Nanobody design against a bacterial thymidylate synthase

This site posed a mixed chemical problem: an exposed strand offered backbone hydrogen bonds, while the surface around it combined aromatic and aliphatic side chains with scattered charges. The target was a bacterial protein annotated as thymidylate synthase, possibly a single domain of it.

Target sequence: MAAPNVSRALMITSVVVAAPDQVSADLAGEAVVLSLQTGKYYGLAQVAARIWELLKTPTRVAAIRDTIVQQFEVEPERCERDLLRFLHQLADQGLIEIRDGIDP

Starting nanobody: QLQLVESGGGLVQAGGSLRLSCTASGRLGDAGWFRQGPGKEREFVASISGSGGRTYYADSVKGRFTISRDNAKNTLYLQMNSLKSEDTAVYYCAKITRRPLGSLGFYEIIADVWGKGTRVTVSS

A model of the two together, with the target as the first chain:
Amino acid sequence: MAAPNVSRALMITSVVVAAPDQVSADLAGEAVVLSLQTGKYYGLAQVAARIWELLKTPTRVAAIRDTIVQQFEVEPERCERDLLRFLHQLADQGLIEIRDGIDP
Amino acid sequence: QLQLVESGGGLVQAGGSLRLSCTASGRLGDAGWFRQGPGKEREFVASISGSGGRTYYADSVKGRFTISRDNAKNTLYLQMNSLKSEDTAVYYCAKITRRPLGSLGFYEIIADVWGKGTRVTVSS
Repeated sequence: MAAPNVSRALMITSVVVAAPDQVSADLAGEAVVLSLQTGKYYGLAQVAARIWELLKTPTRVAAIRDTIVQQFEVEPERCERDLLRFLHQLADQGLIEIRDGIDP
Repeated sequence: QLQLVESGGGLVQAGGSLRLSCTASGRLGDAGWFRQGPGKEREFVASISGSGGRTYYADSVKGRFTISRDNAKNTLYLQMNSLKSEDTAVYYCAKITRRPLGSLGFYEIIADVWGKGTRVTVSS
């Protein structure tokens, strides 16, 4: 029961979604998020804020990568590495759930 | 030692307006308003960058509340319009520090100096 979800493997084929116990506010490409689990507040700017919007519904990491590559005109291989790192950082803070390829 | 003092709270009818002020004893930097309703956890309301160029609002208050600042007076404001009974709370201002957590603009927002709060009661 107490084991953190951060230990799950995060892969490009994973499905991710924002964790349910959060309150967020968005403004012009930036977001502020309160984790109800920890009481901590987080800020998400520019690229991170856009990724956060996509995470409001269960979404494949590969689909997030493709969206960000298109919208920000970044190299796909670099985008994938940075995205996986960022998603892992969100998981470390308990802000996302990693679902093992299960589509809603 | 930075000190924050809120004022402007009171009793107001639903649909009414109220303006809160927070006076700082020195430079405030990034700052925001938080509130705690009866039986609820303290929650984010709005924040503003030190320059005043960027503002952020909780979804529950967006379009109704406006945060602003007057840096010459070290004062933070919260204009609250179209008040609802759900807005009843003690309102706190706080100094905000951003602690980076990653490279894509991901950071923790730390409220590390708090005022004592001002009570707002919205009557139906």

Every structure here, and every gain or loss in binding, was estimated by computation rather than measured.

In the starting model, binder G105, Y107 and I109 made backbone hydrogen bonds with target A45, G43 and Y41, respectively. Binder F106 lay among target Y42, L44, F86, Q89, L90, Q93 and L95, between strand and helix, and binder R54 formed a salt bridge with target E30. Each candidate applied its changes to the running best, initially this nanobody.

Candidate 1 combined R54F and I109R and ranked lower than the start. R54F removed the charge that had paired with target E30, and I109R put a charge where isoleucine had rested against target V32, Y41, Y42 and G43. Either could have hurt, but the model gave no reliable pose to examine.

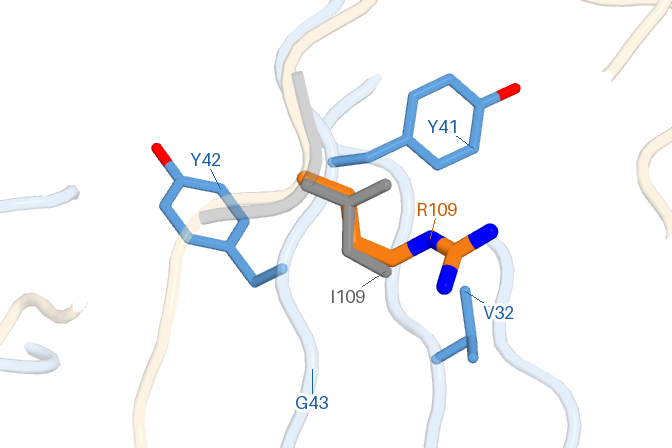
I109R near target V32, Y41, Y42 and G43, with the old side chain gray, the new one orange and target residues blue. Each close-up shows one of several predicted models, with close polar atoms joined by dashes; only those that persist from model to model count as bonds in the text.

With S103T, G105E and D112L, candidate 2 had higher predicted affinity and became the running best. Binder E105 kept the backbone bond to target A45 and added packing against A45 and Q46. Binder T103 only grazed target R85 and Q89, and position 112 had no steady contact before or after. Elsewhere, binder D59 gained a hydrogen bond to the backbone of target D26, despite their like charges, while binder Y56 left target V32. No single change could be credited.

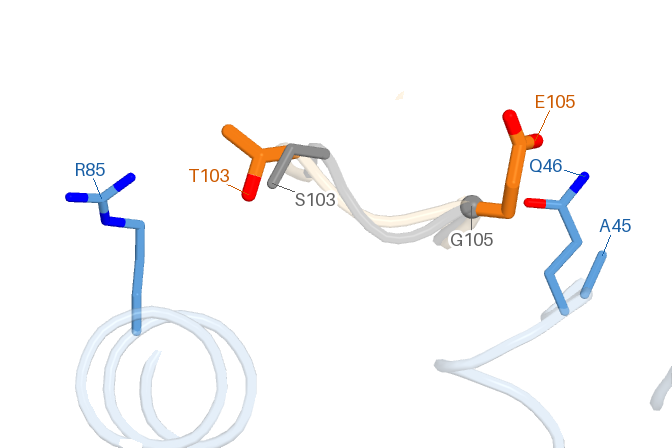
G105E and S103T beside target A45, Q46 and R85.

Candidate 3 carried T97E, T103S and E105G, and computed binding went down. Glycine preserved the backbone bond to target A45 but gave up the packing on A45 and Q46, and serine lost threonine's light touch on the helix. Binder position 97 stayed off the interface, although a new charge there might have affected the loop indirectly.

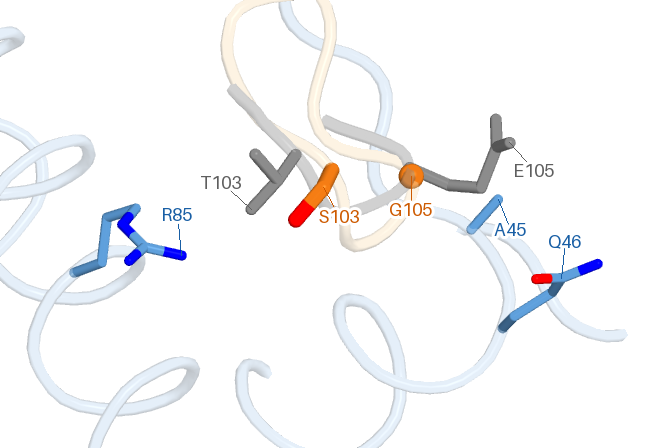
E105G and T103S with target A45, Q46 and R85.

R54N, F106V and E108F made candidate 4, which was expected to be a far weaker binder. It could not be placed with confidence. Asparagine lacked the charge for the salt bridge to target E30, valine was probably too short to fill phenylalanine's pocket, and a nonpolar ring replaced the glutamate beside target K40.

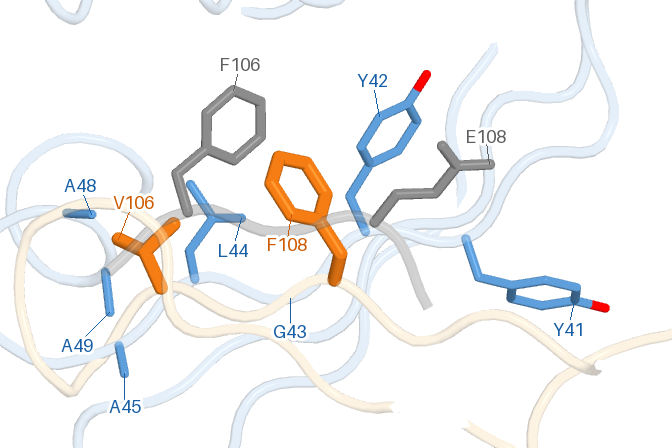
F106V and E108F laid onto the earlier design's pose, near target Y41, Y42, G43 and L44.

For candidate 5, with R54K, E105N and E108G, predicted affinity was much lower. The old side chains had met target E30, A45 and Q46, and K40, respectively; the new contacts were unknown because the pose was uncertain. Lysine kept the charge but not the geometry of arginine, and glycine at 108 may have loosened the segment running along the target strand.

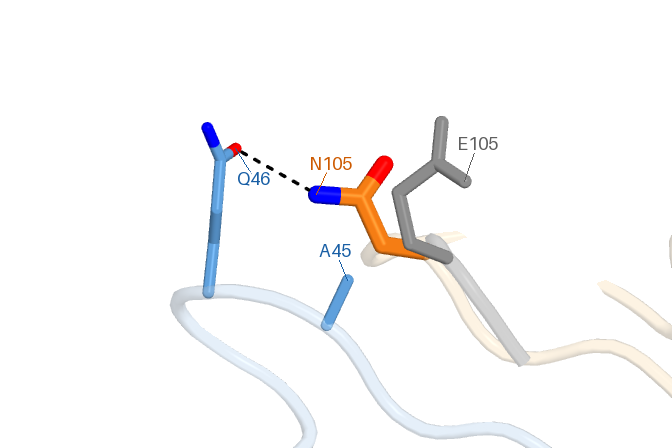
E105N next to target A45 and Q46.

Candidate 6 introduced E105S, F106M and Y107N and ranked far lower, with no dependable pose. Flexible methionine may have filled the pocket by target F86 and L90 less well than a flat ring. The neighboring changes also replaced side chains that had lain against target A45, Q46 and G43, so the causes could not be separated.

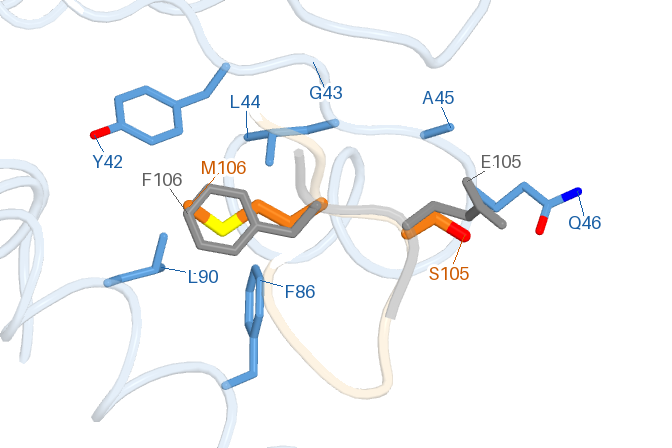
F106M and E105S among target Y42, L44, A45, Q46, F86 and L90.

L28T, Y107F and A111I came together in candidate 7, and computed binding went up, making it the running best. Binder I111 reached target Y41, which alanine had not steadily touched. Binder F107 kept tyrosine's backbone bond and packing with target G43, so those contacts did not need the hydroxyl, and binder position 28 remained out of steady contact. The added nonpolar contact on target Y41 was a plausible source of the gain, though it was not isolated.

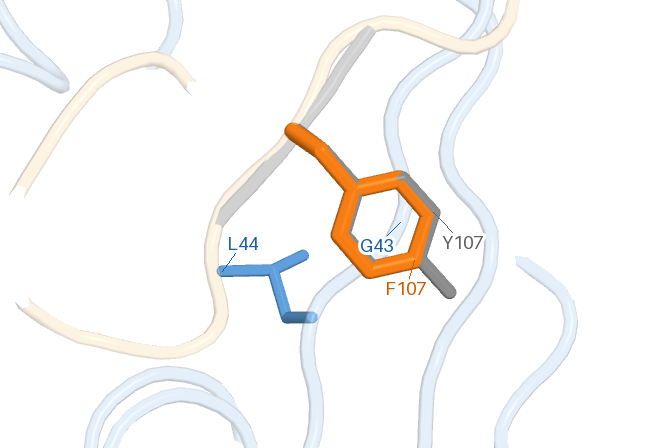
Y107F alongside target G43 and L44.

Candidate 8, bearing R98I and E105G, was expected to be a stronger binder and took over as the running best. Neither residue at binder position 98 held a target contact. Glycine again kept only the backbone bond to target A45, but now binder L104 gained packing on target V47 and a backbone bond with target A48, and binder L101 gained a backbone hydrogen bond to target Q89. Binder Y56 and E108 lost packing on target E30 and K40, respectively. The loop seemed to have settled differently. Since E105G had also appeared in the lower-ranked candidate 3, glycine alone was no clear explanation.

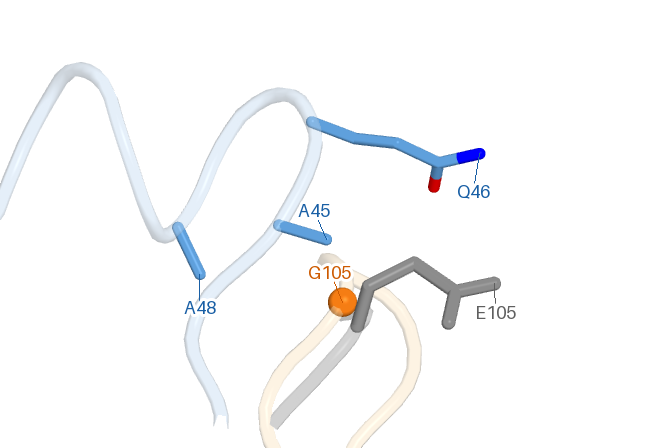
E105G with target A45, Q46 and A48.

After T28I, R99K and I111E in candidate 9, computed binding went down sharply, and no trustworthy pose emerged. Binder T28 had made no steady contact, and lysine retained the positive charge that had sat near target K40. The likeliest cost was glutamate replacing the isoleucine on target Y41, since a carboxylate is expensive to withdraw from water.

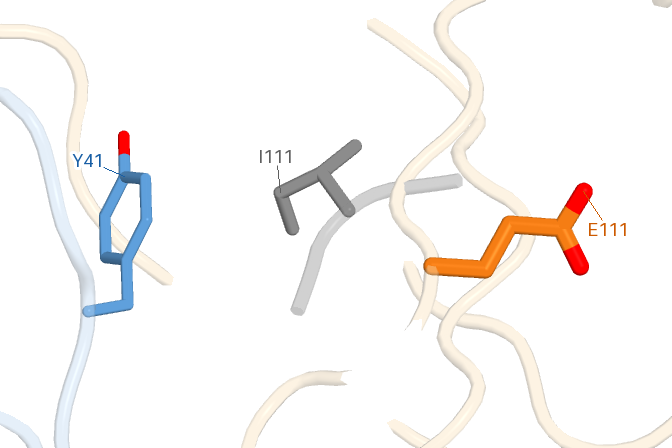
I111E laid onto the earlier design's pose, beside target Y41.

Candidate 10 paired E108D with I109L and ranked lower. Binder D108 still touched target Y42, as E108 did in the running best. Binder L109 retained the packing on target V32, Y41 and Y42, along with the backbone bond to Y41. The contacts did not explain the decline.

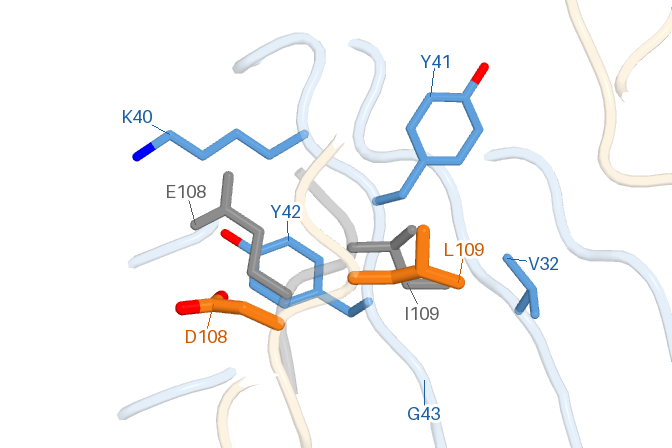
I109L and E108D against target V32, K40, Y41, Y42 and G43.

F106L and E108R gave candidate 11 a far lower predicted affinity. Leucine still reached target L44, F86 and L90, but lost Y42, Q89, Q93 and L95, suggesting a partly filled pocket. Arginine lay against target K40 and Y42, bringing its positive charge close to the lysine's. Binder E41 also lost contact with target L34. Poorer packing and charge repulsion could both have contributed.

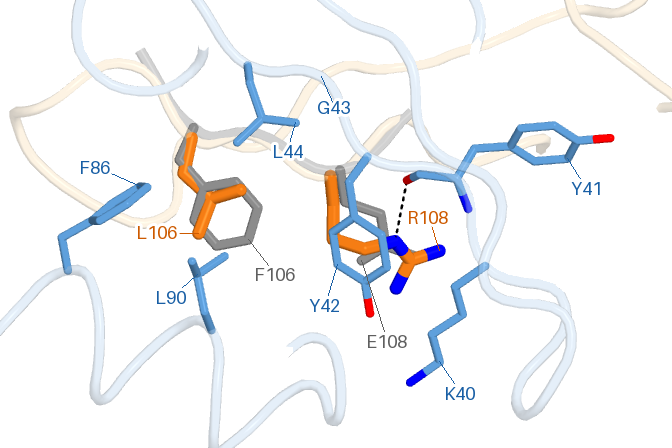
F106L and E108R with target K40, Y42, L44, F86 and L90.

Candidate 12 contained F107Y and I111M and was expected to be a much weaker binder. Tyrosine kept the contacts with target G43, and methionine still met target Y41. The visible losses were elsewhere, as binder W114 left target Y41 and binder E41 left target L34. Unbranched methionine or the restored hydroxyl may have shifted the packing, though the contacts only partly explained so large a drop.

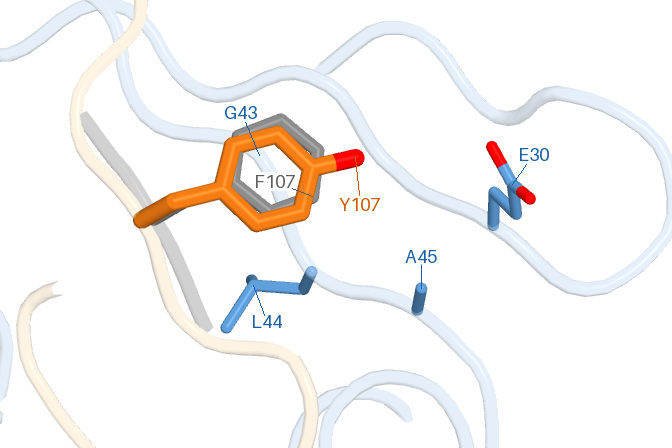
F107Y near target E30, G43, L44 and A45.

With F106M and E108Y, candidate 13 ranked far below the running best and had no reliable placement. Both original residues had leaned on target Y42, with binder F106 also reaching across to the helix. As in candidate 6, losing that ring was a reasonable suspect, but the bulkier tyrosine at 108 could have interfered too.

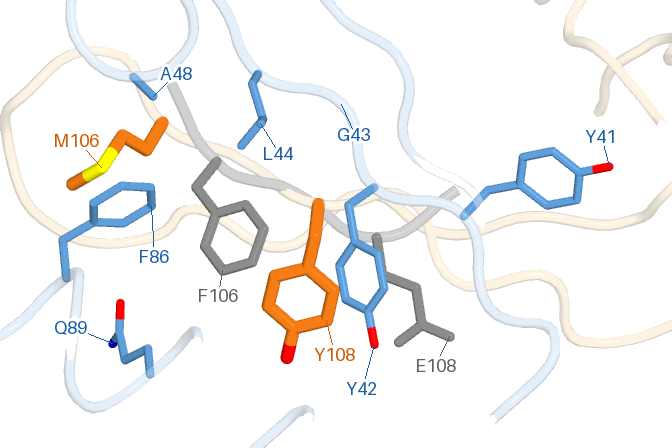
F106M and E108Y among target Y41, Y42, L44, F86 and Q89.

Candidate 14 brought in L104H, F107T and E108S, and computed binding fell steeply. Its pose was unresolved. Binder L104 had nestled against target V47, A48 and F86, a nonpolar patch probably less suited to histidine. Threonine and serine also shortened the side chains that had covered target G43 and Y42.

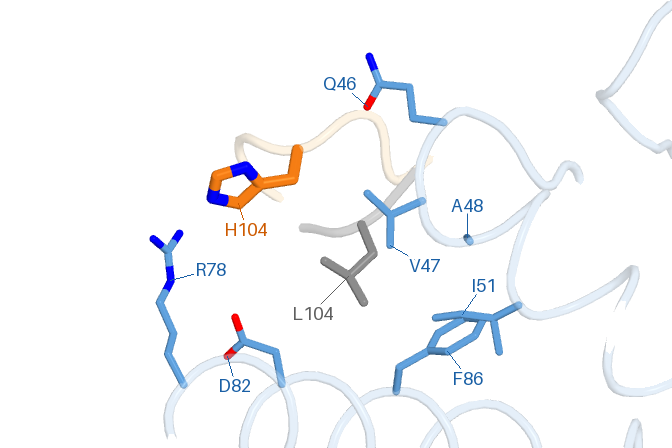
L104H laid onto the earlier design's pose, near target V47, A48, I51, D82 and F86.

For G105A, E108L and I109A in candidate 15, predicted affinity was much lower, and the model found no convincing arrangement. Alanine at 109 removed most of the side chain that had covered target V32, Y41 and Y42, a likely cost. The added methyl at 105, by target A45, and the lost charge at 108 could not be judged separately.

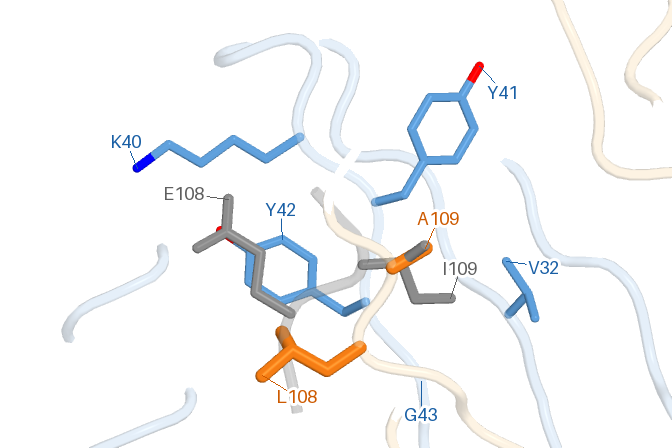
I109A and E108L laid onto the earlier design's pose, with target V32, K40, Y41 and Y42.

Candidate 16, with G102T, G105M and I109M, ranked far lower and also lacked a credible pose. Binder G102 had skimmed target Q89, and binder G105 had bonded to the backbone of target A45. Larger residues might have strained this loop, although glutamate had earlier been accommodated at 105. Methionine at 109 also gave up isoleucine's compact, branched shape against the target strands.

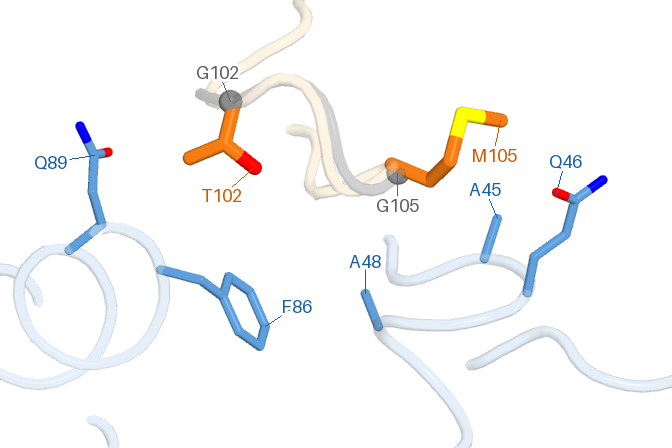
G105M and G102T beside target A45, Q46, A48, F86 and Q89.

Candidate 8 was the best design overall and ranked far higher than the start. It carried L28T, R98I, S103T, Y107F, A111I and D112L, with position 105 back at glycine, and its interface was predicted with confidence.

Final nanobody: QLQLVESGGGLVQAGGSLRLSCTASGRTGDAGWFRQGPGKEREFVASISGSGGRTYYADSVKGRFTISRDNAKNTLYLQMNSLKSEDTAVYYCAKITIRPLGTLGFFEIIILVWGKGTRVTVSS

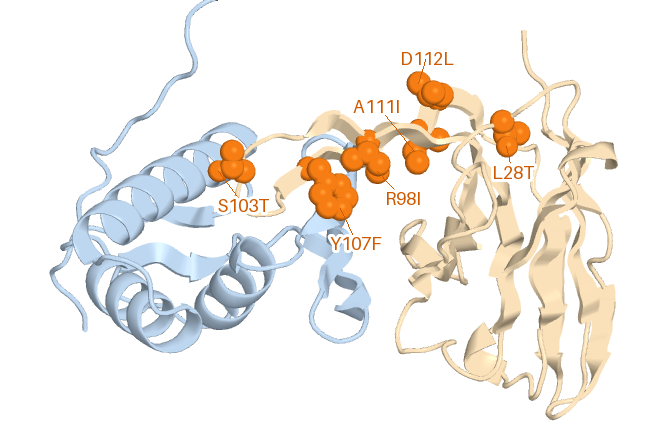
The whole final complex, with the target pale blue, the binder pale orange and side chains that differ from the start as orange spheres.

The predictions favored a binder loop that paired its backbone with the target: binder L104 with target V47 and A48, G105 with A45, F107 with G43, and I109 with Y41. Along that loop they favored phenylalanine at 106 for the pocket between strand and helix, isoleucine at 109 over target V32, Y41 and Y42, and leucine at 104 against the helices. Binder I111 joined binder F34 and W114 in a nonpolar cluster around target Y41. The best design also had phenylalanine at 107, glutamate at 108 and arginine at 54, while position 105 accepted glycine or glutamate depending on context.

The predictions disfavored candidates that removed the ring at 106, put polar or charged residues at 104, 109 or 111, or added positive charge at 108 beside target K40. Every candidate that replaced binder R54, F106, E108 or I109 ranked lower, even with conservative substitutions. Because changes always came in groups, these preferences remained inferences about individual positions.